# Editing a helical minibinder against an Escherichia coli RHS repeat protein

The target, an E. coli RHS repeat protein or a portion of it: SRSGETTSYSYDDPASELPTGIEDATGSTKQMAWSRYGQLLAFTDCSGYTTRYEYDWYGQQIAVHREEGISTYSSYNPRGQLVSRKDAQGRETRYEYSAAGDLTATISPDGKRSATEYDKRGRPVSVTEGGLTR

The starting binder, 86 residues long: QMTAFQEARALIRNLKDPDDMRELAKARKIIRRGKPVSFTLKGRDIYIDPKAIEASLDGKPFTKDEAERIMRAINVRLSLYDLENQ

Backbone model:
């Protein structure tokens, strides 16, 4: 828990961009491991629980492995946009995008679709769920 | 006196504004594809070419080592931001 919202980062090598530790104002610590490219490989919280991460060739995060086999998976289209996320039970949420790159639809695991329309400045102007525009 | 690299690194390390973080994230997607990108953070112009291993701040070039380090700093800042806001 935090008091005053202060977070401190520590570095094994002060010239490095890769912090190895996080300490909050209460003295509780968290630890991190990084690839040489600056990708977070592991994060250990103050309770000692470790989360591990996998990346594709482009450095995009494709898996998050929590303890007790709880893992989530992500996939991306050729533009690098997230198109699918699967939870530990295999339930998939899918995402669609406009040519401009705006998120136009989210499809929940049960198949329900939430669609967003945008103006030419990229601001959302309507949201339609299950075929109803709101 | 801070070098252009040291200024850019400090700028990235201290970035907190969600709009700025979205711009940084957009730049990283381009960098990951091996393509050059130009973007502006807090009025400062940053250029990065990941394939050529080149970078600059306001037109002042970095060394090859500094260009690699700035790309790592971007990855780190975005990961820390995600951890801070989960």

The site spans strands and loops of the target. Binder helix 3 lies across a largely hydrophobic patch formed by target Y9, P19, M32, W34, L40 and F43. Helix 2 meets the target loops around Y58 and N77, while arginines from helices 1 and 3 pair with the acidic target residue E17. All complexes here are computer models, and every binding outcome is a prediction drawn from them, not a measurement. Each step edits the parent sequence, meaning the best design so far.

1. The edit R33L replaces a helix 2 arginine that rests against target Y58 and hydrogen-bonds to the backbone of N77 and P78. Predicted affinity is essentially unchanged, and the parent sequence stays. The leucine lies against target R79 instead, so nonpolar contact may make up for the lost hydrogen bonds.

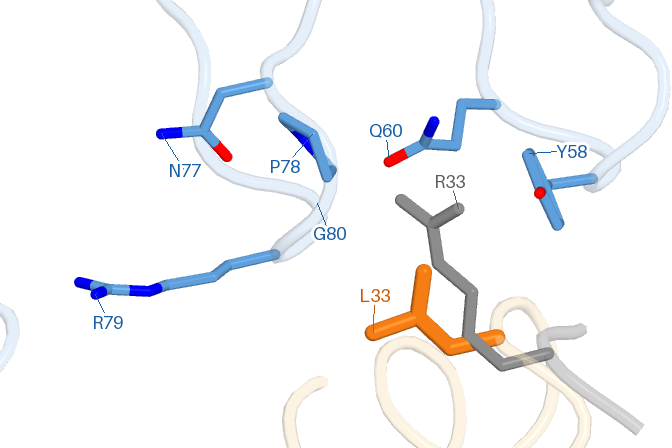
R33L beside target Y58, N77, P78 and R79, with the old side chain gray, the new one orange and target residues blue. These views use one predicted model apiece and draw its polar contacts as dashes; the text follows the consensus of the predictions, so the two can differ.

2. In F5Y+L83F+E84V, binder F5 only grazes target E17, L83 sits against target L40 and F43, and E84 hydrogen-bonds to target Y9. Predicted affinity falls sharply, and the edits are dropped. The variant cannot be placed reliably on the target, leaving no contacts to interpret. A rigid ring at position 83 may fit poorly, but no edit is isolated.

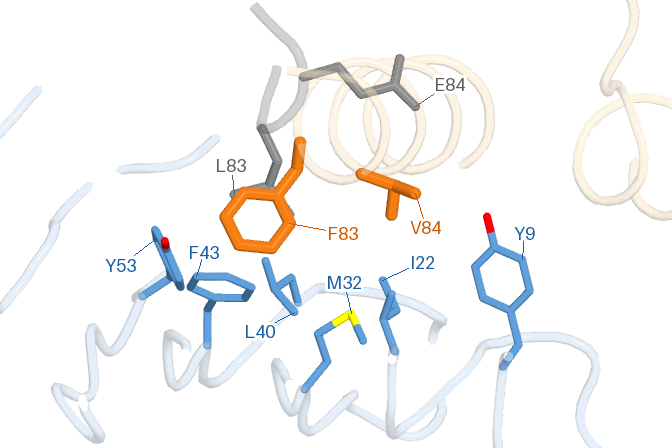
L83F+E84V among target Y9, M32, L40 and F43.

3. R32Q alters a helix 2 arginine that lies along target Y58, G59 and Q60 and hydrogen-bonds to the G59 backbone. Predicted affinity rises, and this variant becomes the parent sequence. Glutamine keeps the backbone bond, while binder K29 gains hydrogen bonds to target Q60 and the G80 backbone. The shorter, neutral side chain probably lets the neighboring lysine settle against these loops.

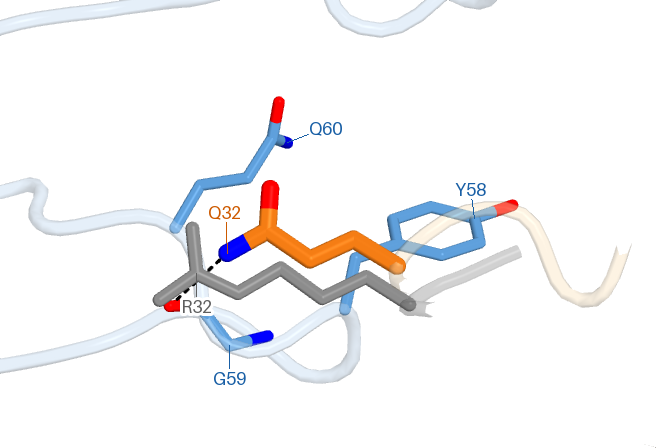
R32Q next to target Y58, G59 and Q60.

4. R13Y+R33E+R72D replaces three binder arginines. R13 brushes target S16 and E17; R33 contacts target Y58 and hydrogen-bonds to Q60 and the N77 backbone; R72 forms a salt bridge with target E17 and leans on Y37. The result is a steep fall in predicted affinity, so the parent sequence stands. No dependable binding geometry emerges. Charge reversal is a plausible cause, since D72, for example, would put an acid near target E17.

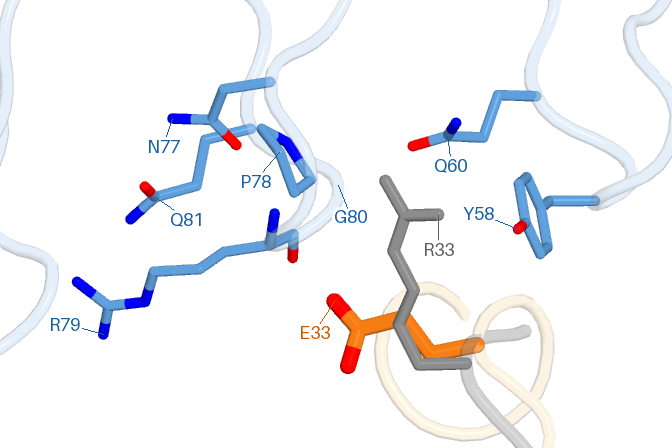
The R33E edit of this step, with target Y58, Q60, N77 and R79.

5. Next comes R9E+N75H+L80Y. Binder R9 is salt-bridged to target E17, N75 hydrogen-bonds to the target Y37 backbone and touches G38, and L80 nestles among target Y9, P19 and W34. Predicted affinity falls far below that of the parent sequence, which is retained. The modeled placement is uncertain. Repulsion from target E17, a lost backbone bond and crowding of the hydrophobic patch could each contribute.

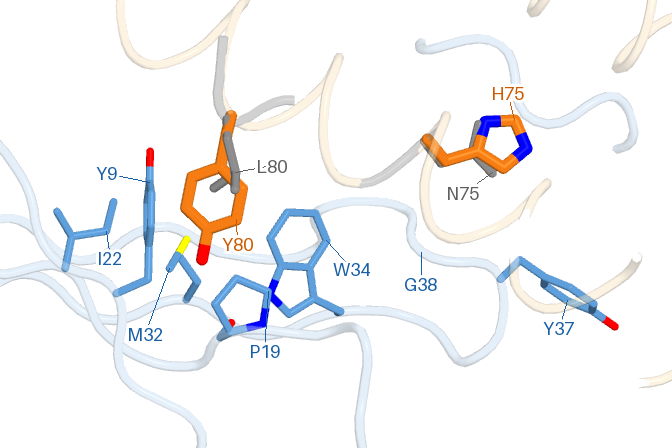
L80Y+N75H laid onto the earlier design's pose, with target Y9, P19, W34, Y37 and G38.

6. R33E is now made alone, removing the arginine that touches target Y58 and bonds to Q60 and the N77 backbone. Predicted affinity falls sharply, and the edit is discarded. The glutamate keeps only a glancing contact with target R79. Because leucine is tolerated here in step 1, albeit in an earlier parent sequence, the negative charge is the likelier problem: a carboxylate cannot donate hydrogen bonds and sits poorly near backbone carbonyl oxygens.

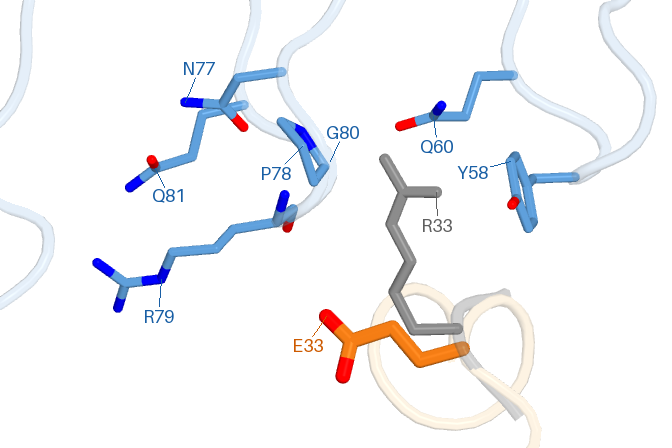
R33E with target Y58, Q60, N77, P78 and R79.

7. R69A trims a helix 3 arginine that lies against target E17 and forms a salt bridge with it. Predicted affinity holds level, and the parent sequence keeps R69. Alanine scarcely reaches the glutamate. This bridge may be dispensable because binder R9 and R72 also pair with target E17.

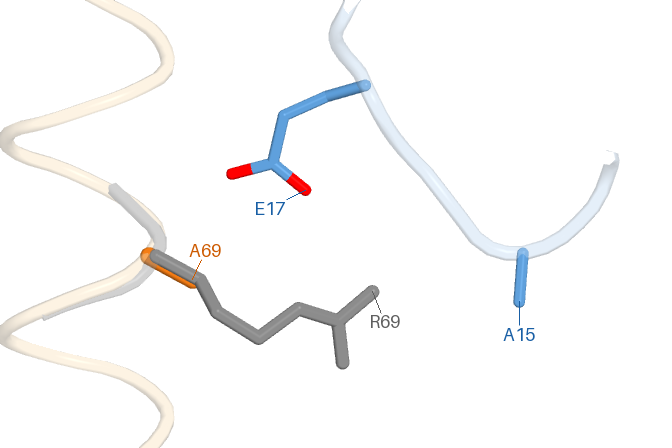
R69A near target A15 and E17.

8. In R28Q+R72L+A73L, binder R28 has no persistent target contact, R72 pairs with target E17 and rests on Y37, and A73 just brushes target E17. Predicted affinity rises, and all three edits enter the parent sequence. Q28 remains out of steady contact, L72 fits against target E17, L18 and Y37, and L73 meets target E17. Elsewhere, binder R13 gains a hydrogen bond to target Y11, and binder L83 reaches target M32. Broader nonpolar packing by the helix-favoring leucines is a likely explanation, although the individual contributions are unresolved.

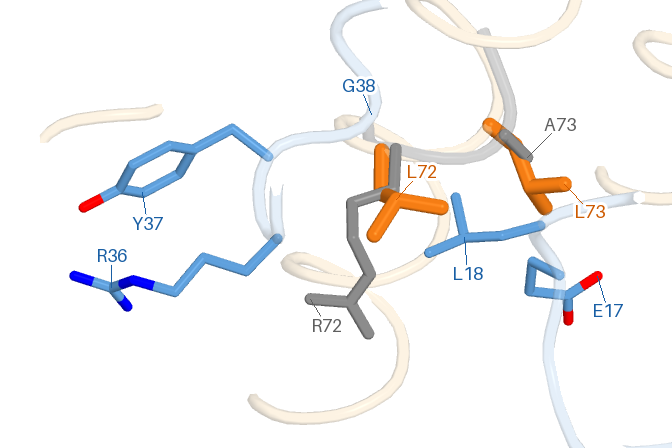
R72L+A73L with target E17, L18 and Y37.

9. E84Q neutralizes the helix 3 glutamate that hydrogen-bonds to target Y9. There is no appreciable change in predicted affinity, and E84 stays. Glutamine makes a hydrogen bond to the same tyrosine, which suggests that the charge matters little.

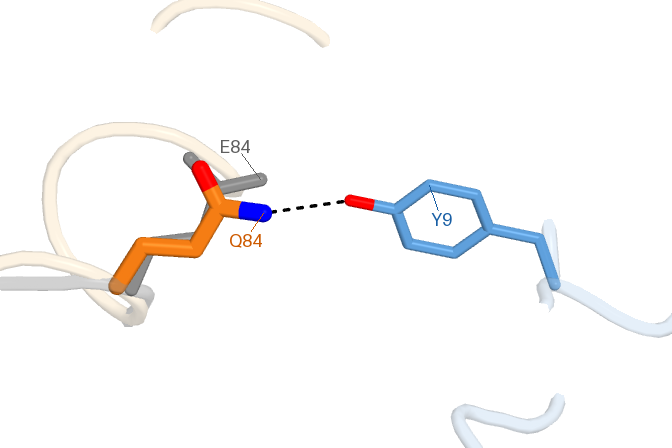
E84Q beside target Y9.

10. K29R+Q32Y+L80F enlarges three binder side chains. K29 hydrogen-bonds to target Q60 and the G80 backbone, Q32 touches target Y58 and bonds to the G59 backbone, and L80 contacts target Y9, P19, M32 and W34. A large fall in predicted affinity leaves the parent sequence in place. R29 hardly reaches the lysine's partners, and Y32 lies on target Y58 and G59 without the hydrogen bond. F80 trades target M32 and W34 for I22. Binder S79 gains contact with target L40, but binder R9, R13 and R33 lose interactions, so the added bulk may shift the whole interface.

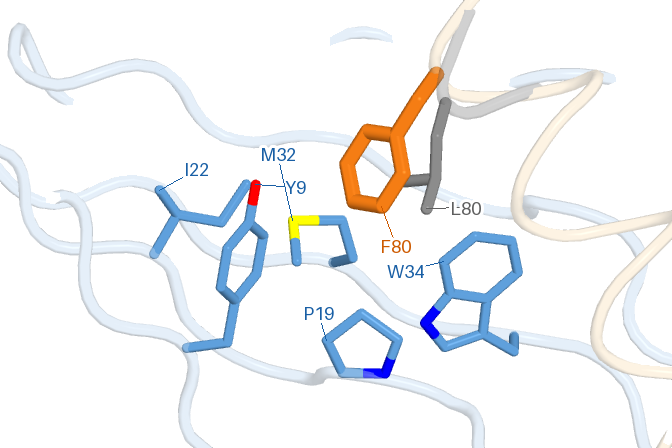
L80F among target Y9, P19, I22, M32 and W34.

11. R9M+R33M+L80V changes the binder's R9, paired with target E17; R33, which meets target Y58 and the N77 and P78 backbone; and L80, seated in the hydrophobic patch. Predicted affinity falls steeply, and nothing is carried forward. M9 only skims target E17, M33 touches target Y58 and G80 without hydrogen bonds, and V80 retains just target W34. Binder R13, Q32 and L72 also lose contacts. Valine may be too short for the patch, though the lost salt bridge could matter as much.

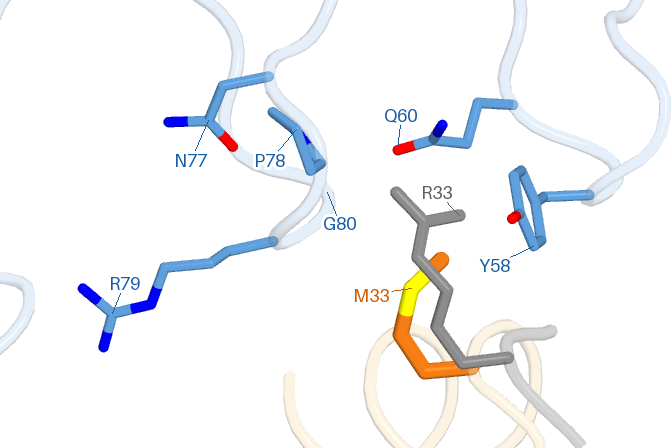
R33M near target Y58, N77, P78 and G80.

12. K29N+Q32Y+L83R revisits binder K29 and Q32, which hydrogen-bond to the target loops at Q60, G80 and G59, along with L83, which covers target M32, L40 and F43. The parent sequence is kept, as predicted affinity falls a long way. N29 makes only faint contact with target Q60, Y32 again lacks the backbone bond, and R83 keeps only target F43. Binder R33 also loses its bond to target N77. Weaker loop bonding and a charge on a nonpolar surface probably both carry a cost.

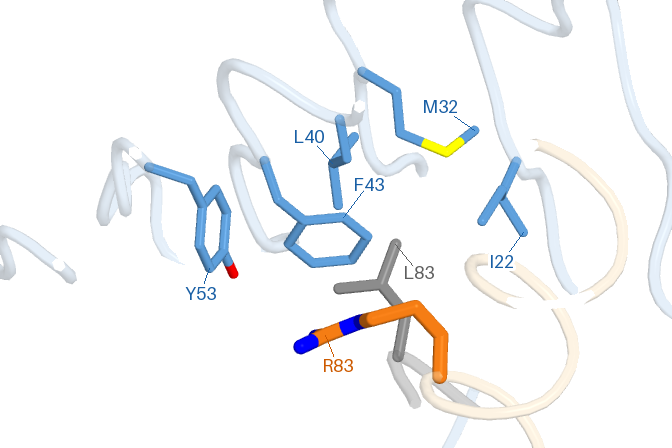
L83R with target I22, M32, L40, F43 and Y53.

13. In R9Q+R33L+L73V, binder R9 and L73 both contact target E17, the former through a salt bridge, while R33 meets target Y58 and bonds to the N77 and P78 backbone. Predicted affinity falls sharply, and the variant is set aside. Q9 still hydrogen-bonds to target E17, but V73 scarcely reaches it. L33 touches only target Y58, and binder R13 loses target Y11. Since R33L alone is neutral in step 1, the losses around target E17 may be responsible, though the parent sequence has changed since then.

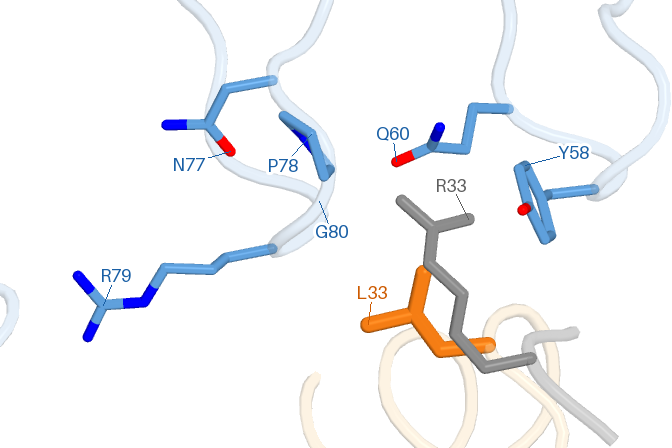
R33L alongside target Y58, Q60, N77 and P78.

14. E84D shortens the binder side chain that hydrogen-bonds to target Y9. Predicted affinity stays about the same, and the edit is not adopted. Aspartate makes no lasting target contact, and binder L83 slips away from target M32. Neither lost interaction appears essential.

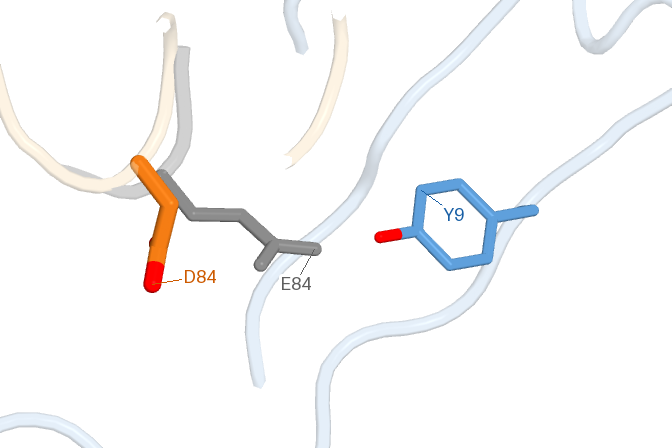
E84D and target Y9.

15. R13G+L73K+E84F replaces binder R13 and E84, hydrogen-bonded to target Y11 and Y9 respectively, and L73, which rests on target E17. Predicted affinity falls, so the parent sequence remains. G13 is out of contact, K73 forms a salt bridge with target E17, and F84 lies against target I22, K30 and F43. Meanwhile, binder L80 loses target P19 and binder L83 loses target M32. The new contacts apparently fail to offset the losses, and glycine may also loosen helix 1.

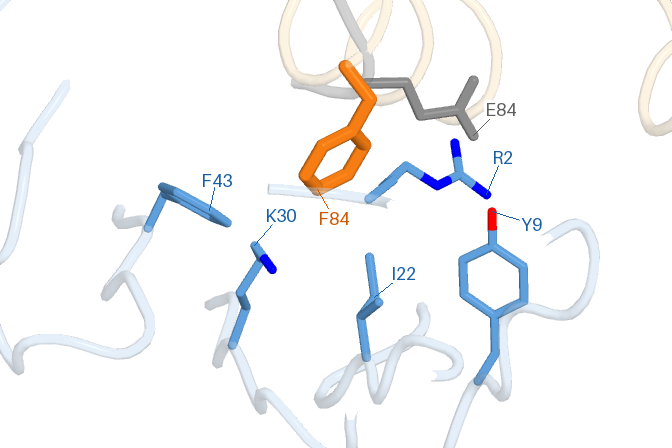
E84F among target Y9, I22, K30 and F43.

16. E84L puts a nonpolar side chain in place of the glutamate bonded to target Y9. Predicted affinity is little changed, and the parent sequence keeps E84. Leucine contacts target I22 instead, seemingly exchanging one minor interaction for another.

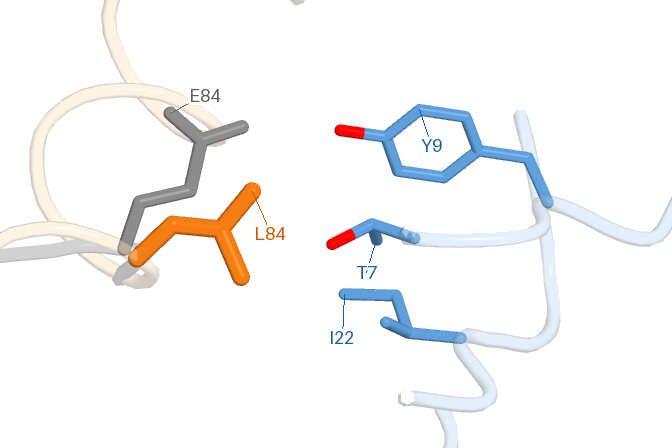
E84L with target T7, Y9 and I22.

The best design is the one from step 8, carrying R28Q+R32Q+R72L+A73L. Its predicted affinity is far above that of the starting binder, and its interface is modeled with confidence.

Its sequence: QMTAFQEARALIRNLKDPDDMRELAKAQKIIQRGKPVSFTLKGRDIYIDPKAIEASLDGKPFTKDEAERIMLLINVRLSLYDLENQ

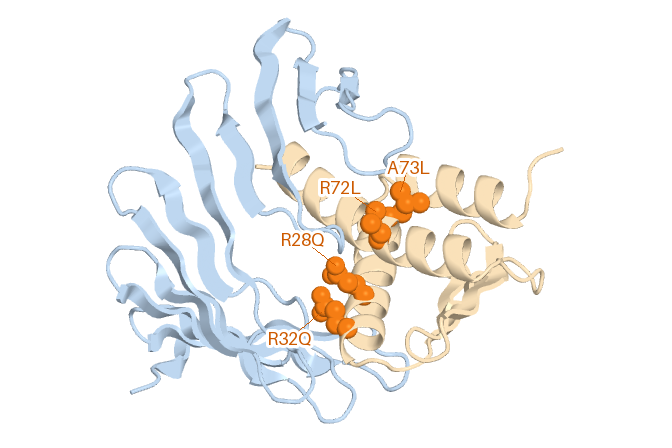
The whole final complex, with the target pale blue, the binder pale orange and side chains that differ from the start as orange spheres.

The predictions favor a binder whose helix 3 presents aliphatic side chains to the target's hydrophobic patch, with L80 and L83 on the surface around target M32 and W34, and L72 and L73 extending the contact toward target E17, L18 and Y37. Binder V76 and S79 also lie on target W34 but are untested, and N75 bonds to the target Y37 backbone. Variants with aromatics or valine at binder position 80, or phenylalanine or arginine at 83, fare poorly, although always in company with other edits.

Around this core, the models favor hydrogen-bond donors facing the target loops, namely binder K29, Q32 and R33, with R9 pairing with target E17 and R13 reaching target Y11. The clearest thing to avoid is glutamate at binder position 33. Tyrosine at 32 and replacement of R9 are also suspect, on the evidence of combined edits. Binder positions 69 and 84 offer more freedom: alanine at the first, or glutamine, aspartate or leucine at the second, leaves predicted affinity about the same.